The target was a DUF1987 domain-containing protein from a Bacteroidales bacterium.

Target sequence: MEHIVSAGNMKTPWVNLDPEKGLIELGGRSIPENTESVYRPLIEWLEEYIAAPKDTTTVRVDFEYFNSSSAKYLIRFLEYFTNIRDNGKEVIINWYYDDDELLEYGEDFQDVLEMKFNFFPAKEFKKF

Starting nanobody (VHH), numbered sequentially along the chain: QVQLVETGGGLVQAGGSLRLSCVASGGIDDIDKMGWFRQAPGKERDFVAGIRIIFGRIYYQDSVKGRFTISRDNAKNTVYLQMNSLKPEDTAVYYCKAQVDSPEEYDKYYEVWGRGTLVTVSS

Predicted structure:
């Protein structure tokens, strides 16, 4: 499988999809004009990964901001990890937040997916 | 562009009930949040209740918890405010608000307001 790395920009997330480490990271800003074009390749990559996942898959979700259309795709992306868990492999989901809205999204995703997330606040000086 | 129309206001005696409706039209798929605010005569517009569309997280001002219920009908693109056990201090113009994803590159969202609907609670 291909290791996917993208730096992202002001409108699209950065990503790091490392199949050998079972490491799946995305974050930054997600306000794309065409949300499908951003997330479809990531979902297709993940569909291939879950066919033969590592014993432990570690997910980092580390957004500064995402819009509602991105949230719809993000839930679809995250839902694939329930398949890994349901087939007896470990999934660790680490959700980073720097405001209440991002924390609330993480809590809602956790509840909808019925998965445990670990929550990590941003460094305090950035809150000011 | 998103447009909001409120209905359901009127005159009711204390202890009574009213149901407000807010119908959204236009770019409704871009709506992130909808909610209700109210403005009593001589006062500022205050938050009452809100709902995030994606997962349905609900927010209430403390003074209305247990008396007011916000809900949504996805098929009708409508948000409701069921107001029970109404008090004279609930008298206000009630406004629907939507927070909408912005199409502009550097803006996150914009806000849309309805025209408001008057609720009068008599003693």
């Amino acid at each position: 499988m291909e290791h996917i790395v993208s730096a992202g920009n002001m409108k699209t997330p950065w990503v790091n999809l490392d199949p050998e480490k079972g490491l799946i990271e995305l974050g930054g800003r997600s306000i794309p004009e065409n949300t499908e074009s951003v997330y479809r390749p990531l979902i297709e990559w993940l569909e291939e990964y879950i066919a033969a996942p590592k014993d432990t898959t570690t997910v980092r979700v580390d957004f500064e901001y995402f819009n509602s259309s991105s949230a719809k795709y993000l839930i679809r992306f995250l839902e694939y990890f329930t398949n890994i868990r349901d087939n007896g492999k470990e999934v660790i989901i680490n959700w980073y937040y720097d405001d209440d809205e991002l924390l609330e999204y993480g809590e809602d995703f956790q509840d909808v997916l019925e998965m445990k997330f670990n929550f990590f606040p941003a460094k305090e000086f950035k809150k000011f | 562009q998103v447009q909001l129309v409120e209905t359901g206001g009127g005159l009711v005696q204390a202890g009574g009930s009213l149901r407000l409706s807010c119908v959204a039209s236009g770019g409704i798929d871009d709506i992130d949040k909808m909610g209700w605010f109210r403005q009593a005569p001589g006062k500022e517009r205050d938050f009452v209740a809100g709902i995030r569309i994606i997962f349905g997280r609900i927010y209430y001002q403390d003074s209305v918890k247990g008396r007011f219920t916000i809900s949504r009908d996805n098929a009708k693109n409508t948000v409701y405010l069921q107001m029970n056990s109404l008090k004279p201090e609930d008298t206000a113009v009630y406004y629907c608000k939507a927070q909408v994803d912005s199409p502009e590159e550097y803006d996150k969202y914009y806000e849309v307001w309805g025209r408001g609907t008057l609720v009068t609670v008599s003693s």

All structures and binding outcomes were predicted, and none were measured.

The substitution set Y59→N + D101→A + E105→K was predicted to underperform the starting design by a wide margin. Binder Y59 (CDR2) had hydrogen-bonded to target E104, while in CDR3, D101 had hydrogen-bonded to the side chain and backbone of target S68 and E105 had rested on target K11. The variant could not be placed reliably, and no single substitution could be blamed.

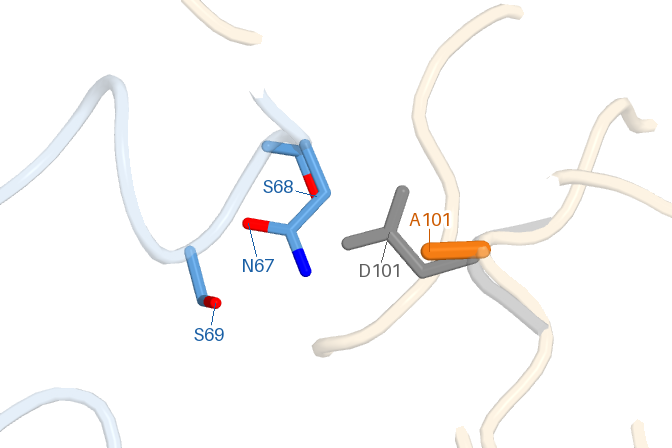
D101→A laid onto the earlier pose near target N67, S68 and S69, with the old side chain gray, the new one orange and target residues blue. Only one of the repeated predictions is pictured each time, with dashes for its possible hydrogen bonds; only those that persist from model to model count as bonds in the text.

The F55→N + E105→V variant was dropped, with far worse predicted binding. Binder F55 (CDR2) had lain against target I75, D108, F109 and V112, a largely hydrophobic helical patch. Polar asparagine probably suited it poorly, although no dependable complex emerged and E105→V may have contributed.

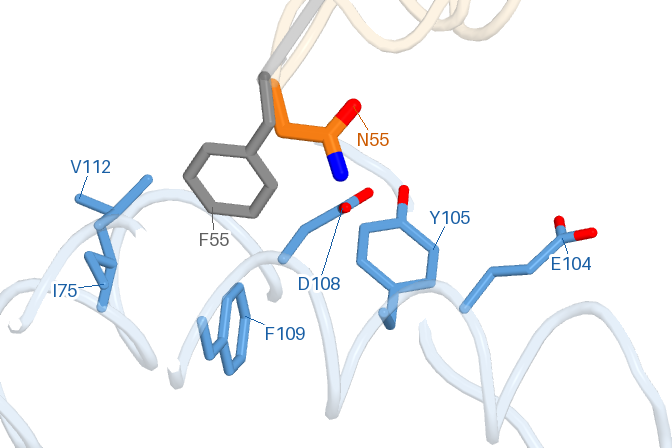
F55→N laid onto the earlier pose near target I75, F109 and V112.

The modelled interaction between the target and the I54→L variant benefited, making this variant the incumbent. In CDR2, isoleucine had contacted target S68 and K72, whereas leucine met target A71. Binder D101 gained a hydrogen bond to the backbone of target S69, and binder F55 lost contact with target D108. Leucine's different branching may have seated the loop better.

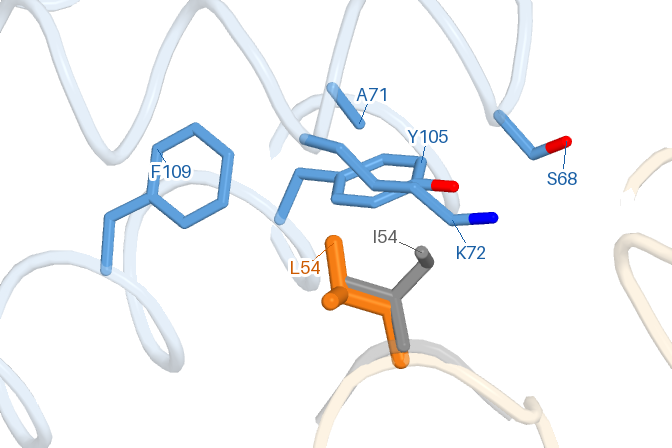
I54→L with target S68, A71 and K72.

Against the target, the L54→Y + Y59→L variant was predicted to perform far worse than the incumbent. It replaced the residues contacting target A71 and E104, and its binding mode was uncertain. Tyrosine may have been too bulky at position 54, but its effect was not isolated.

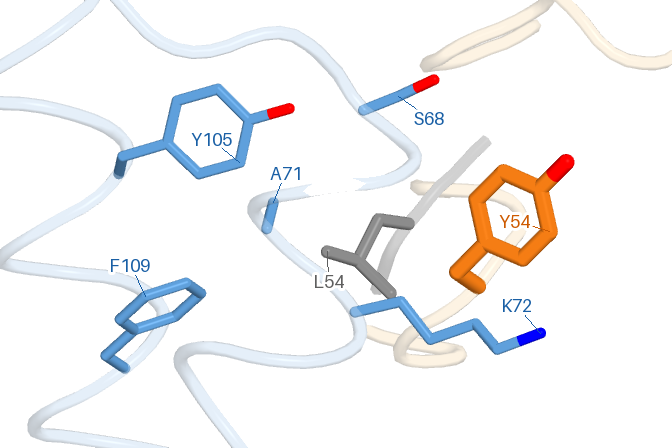
L54→Y with target S68, A71 and K72.

For F55→L + R57→N + Y109→R, predicted affinity improved over the incumbent, and all three substitutions were carried forward. Binder L55 kept contact with target I75 and F109 and exchanged target V112 for Y105 and D108. Binder N57 (CDR2) traded arginine's salt bridges with target E107 and D108 for packing and a hydrogen bond to the D108 backbone. In CDR3, Y109 had only grazed target Y65, whereas R109 lay against it and hydrogen-bonded to the backbone of target F66. The new backbone bonds may have helped, but the gain belonged to the set.

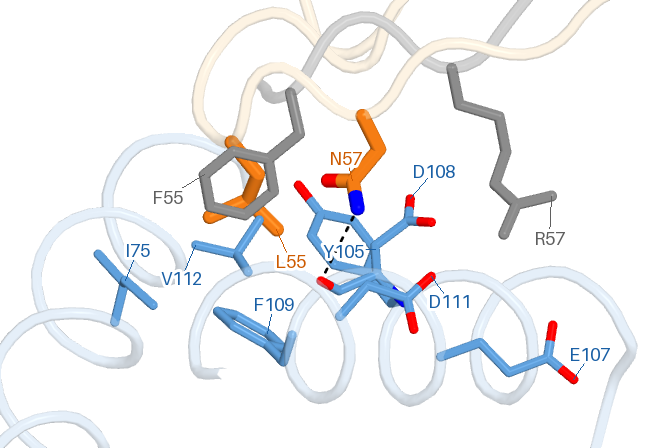
F55→L + R57→N with target I75, Y105, D108 and F109.

Following R52→N, computed affinity was roughly maintained, and the incumbent stayed. Binder R52 (CDR2) had formed salt bridges with target E101, E104 and D108 and leaned on target Y105. Asparagine offered just a hydrogen bond to target D108, while binder K33 (CDR1) picked up contact with target Y105. The charge at position 52 therefore appeared dispensable.

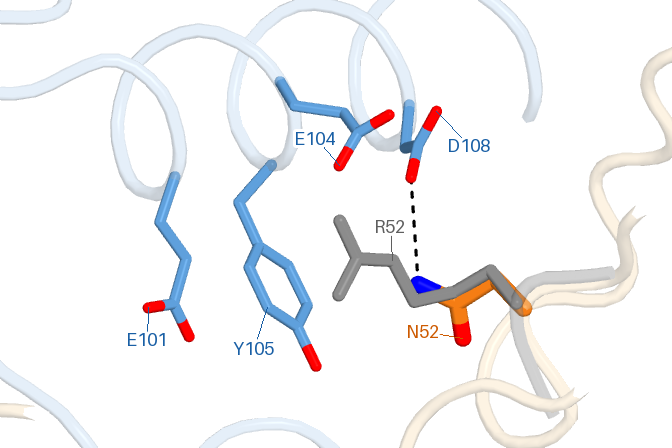
R52→N with target E101, E104, Y105 and D108.

The set R52→I + L54→V + L55→F fell far short of the incumbent in the predictions. It put a hydrophobic residue opposite the target's acidic helix, shortened the side chain at target A71 and K72, and restored a ring near target I75. Any of these could have hurt, and no reliable pose was available to distinguish them.

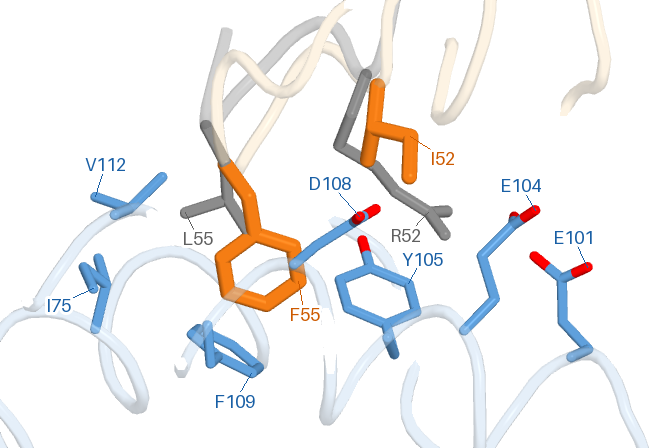
R52→I + L55→F laid onto the earlier pose near target I75, E104 and D108.

The D32→S + R52→K + Y106→L variant was discarded, being expected to bind much worse. Serine lost the hydrogen bond from binder D32 (CDR1) to target Y105, and leucine lost the packing of binder Y106 (CDR3) on target I31. Lysine still paired with target E104 and D108, but not E101. Binder N57 also let go of target D108, so the decline may have reflected accumulated losses.

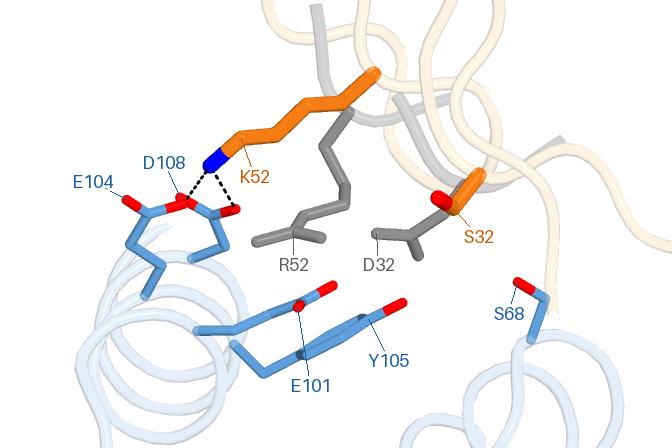
D32→S + R52→K with target E101, E104, Y105 and D108.

The predicted interaction between the target and the Y59→L variant was essentially unaffected, and tyrosine was retained. Its hydrogen bond to target D108 disappeared, and leucine made no lasting contact, although binder R52 now pressed against that aspartate. This tolerance suggested that L54→Y had been the costlier half of the earlier pair, though the background differed.

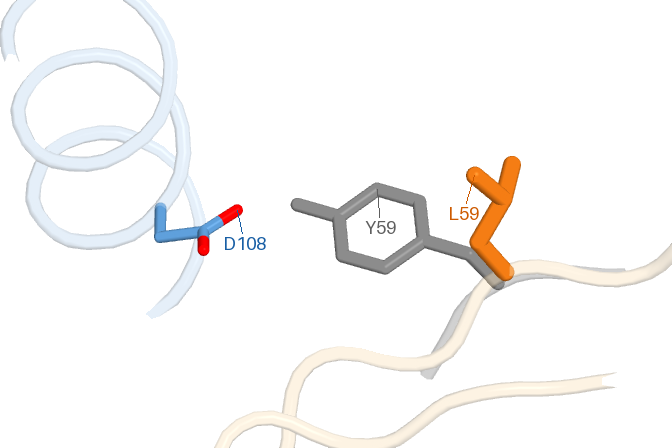
Y59→L with target D108.

Against the target, the Y59→I variant was modelled as about on par with the incumbent and was not adopted. Isoleucine also gave up the bond to target D108 and merely brushed target E104, again implying that this bond contributed little.

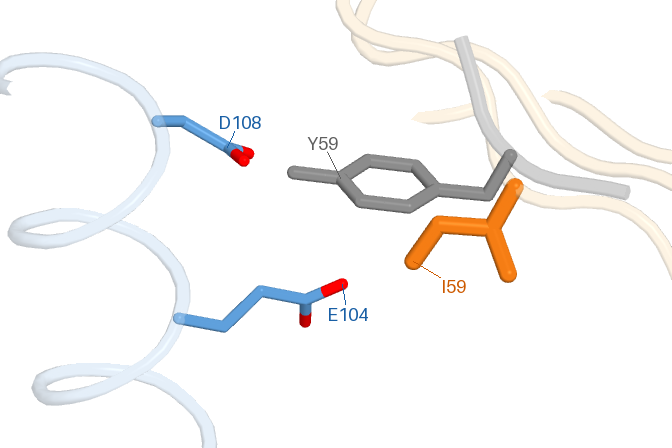
Y59→I with target E104 and D108.

For N57→T + R109→E, predicted affinity showed a steep decline from the incumbent. The new residues still touched target D108 and Y65, respectively, but the hydrogen bonds to the target backbone at D108 and F66 were gone. Binder E109 also brought negative charge close to target E101, plausibly adding repulsion.

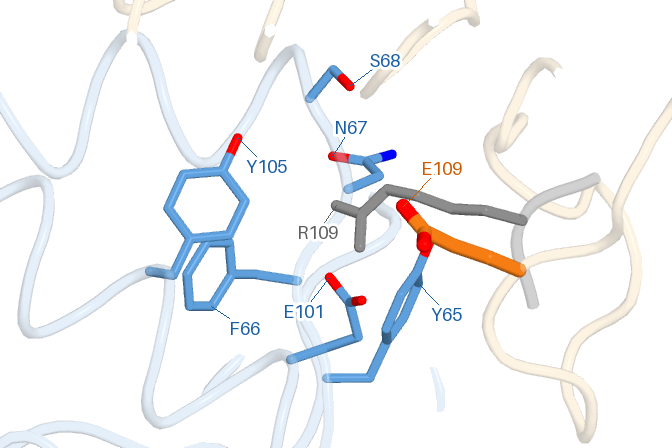
R109→E with target Y65, F66 and E101.

Following L55→F + Q99→R + Y106→D, computed affinity decreased relative to the incumbent. Of leucine's partners, phenylalanine kept only target I75. Binder R99 (CDR3) touched target E101 without the hydrogen bond that glutamine had made, and binder D106 lost the contact with target I31. Binder K33 and R52 also lost their salt bridges to target E101, leaving several possible causes.

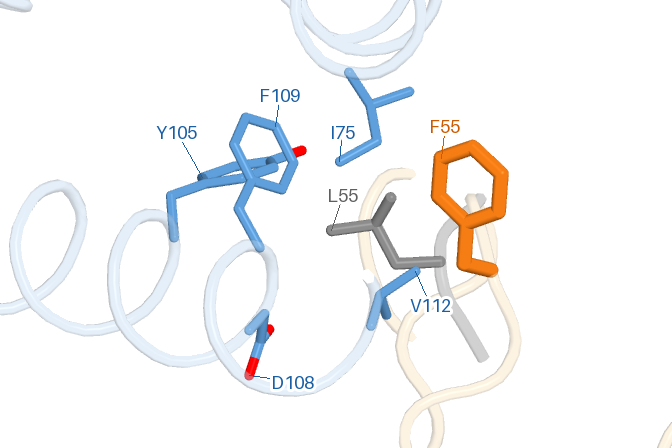
L55→F with target I75, Y105 and F109.

The substitution R52→Y was predicted to underperform the incumbent severely. The arginine that had bridged target E101, E104 and D108 was gone, and no trustworthy pose was found. Because asparagine had been tolerated here, the bulk of the ring was a likelier cause than the missing charge.

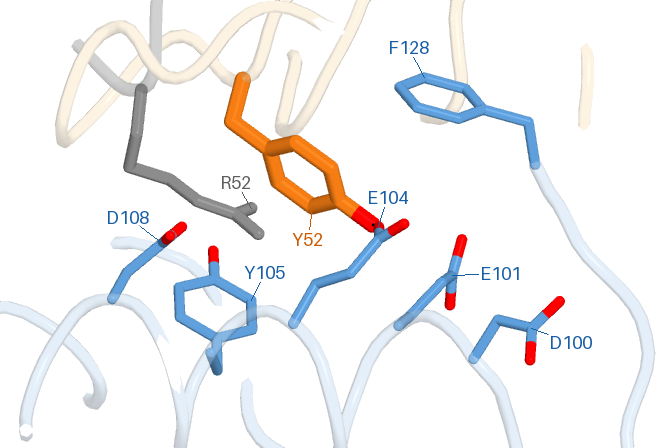
R52→Y with target E101, E104, Y105 and D108.

The N57→Y + Y106→F + R109→F variant was rejected for much weaker predicted binding. Aromatic rings replaced both residues that had bonded to the target backbone at D108 and F66, and the ring on target I31 lost its hydroxyl. Losing those backbone bonds may have mattered, but the new complex was too uncertain to interpret.

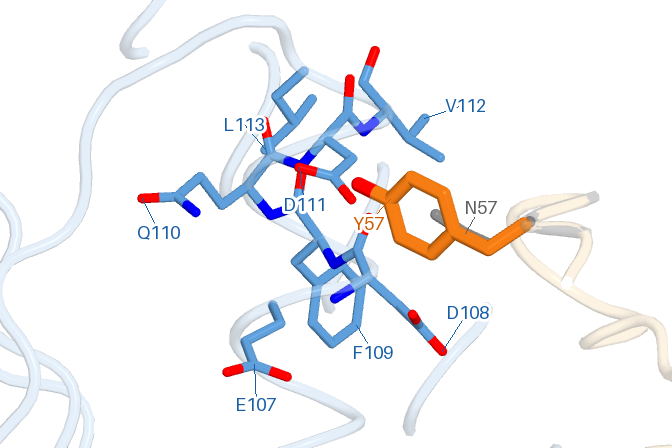
N57→Y laid onto the earlier pose near target E107, D108 and D111.

The modelled interaction between the target and the D32→H + Y106→W + K108→L variant suffered greatly. Binder D32 had hydrogen-bonded to target Y105 and binder Y106 had rested on target I31, whereas binder K108 (CDR3) had only skimmed target Y65. The larger residues at positions 32 and 106 may have fitted poorly, though no credible placement was obtained to show it.

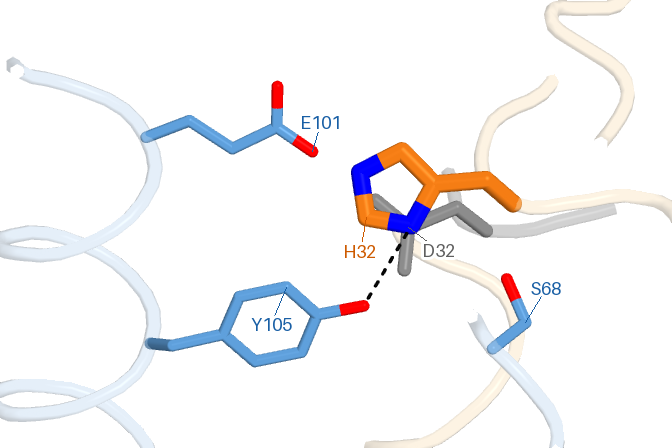
D32→H with target S68, E101 and Y105.

Against the target, the Q99→K + E105→P variant was predicted to perform better than the incumbent, and replaced it. Binder E105 had lacked a stable partner, but proline settled against target loop residues M10 and I31, and its backbone hydrogen-bonded to target R29. Binder K99 scarcely reached target E101, which lost its hydrogen bond to position 99 and its salt bridges with binder K33 and R52. Proline's packing and rigidity may have outweighed these losses, although neither substitution was tested alone.

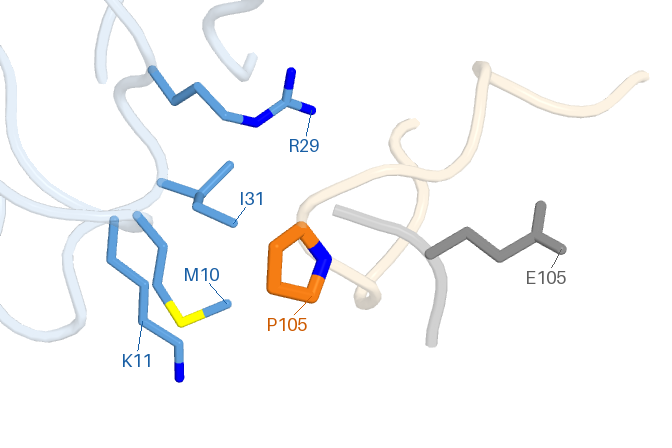
E105→P with target M10, R29 and I31, the old binder laid onto the new pose.

For L55→F + E104→S + R109→Y, predicted affinity declined sharply from the incumbent. Binder R109 had by then added a salt bridge with target E101 to its contacts with target Y65 and F66, whereas tyrosine only grazed Y65. Binder F55 exchanged target D108 for V112, and binder N57 lost its bond to the target backbone. Binder position 104 (CDR3) remained marginal, near target I31, so the other two substitutions were the likelier causes.

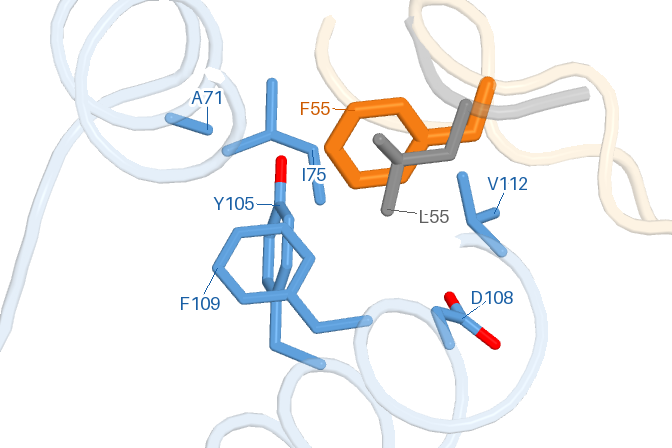
L55→F with target I75, Y105, F109 and V112.

The best design overall carried I54→L + F55→L + R57→N + Q99→K + E105→P + Y109→R and was predicted to bind far better than the starting nanobody, with a confidently modelled interface.

Final sequence: QVQLVETGGGLVQAGGSLRLSCVASGGIDDIDKMGWFRQAPGKERDFVAGIRILLGNIYYQDSVKGRFTISRDNAKNTVYLQMNSLKPEDTAVYYCKAKVDSPEPYDKRYEVWGRGTLVTVSS

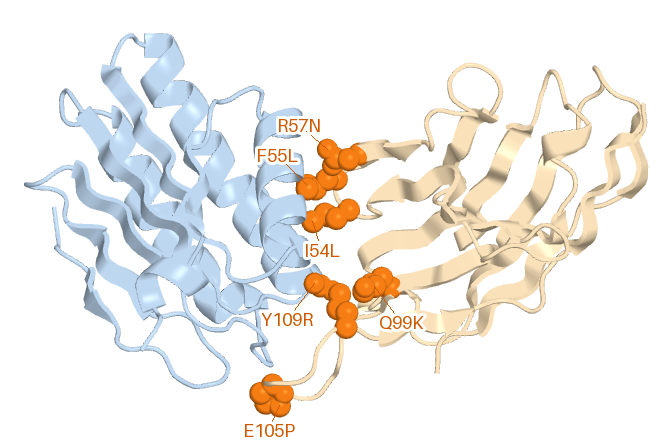
The final complex, with the target pale blue, the binder pale orange and side chains that differ from the start as orange spheres.

In CDR2, the predictions favored leucines at positions 54 and 55, the first against target A71 and K72 and the second against target I75, Y105 and F109. They also favored side chains able to donate hydrogen bonds to the target backbone: binder N57 at target D108, and binder R109 at target F66, where its charge also complemented target E101. In CDR3, P105 and Y106 covered the target loops around M10, R29 and I31. Binder D32 and D101 supplied hydrogen bonds to target Y105 and S68, respectively. Apart from I54→L, these preferences rested on combined substitutions.

Facing target E104 and D108, binder position 52 accepted arginine or asparagine, while position 59 tolerated aliphatic replacements. The predictions argued most directly against tyrosine at binder position 52. Less directly, they disfavored aromatic rings at binder positions 54, 55, 57 and 109, an acidic residue at 109, and replacement of binder D32, D101 or Y106.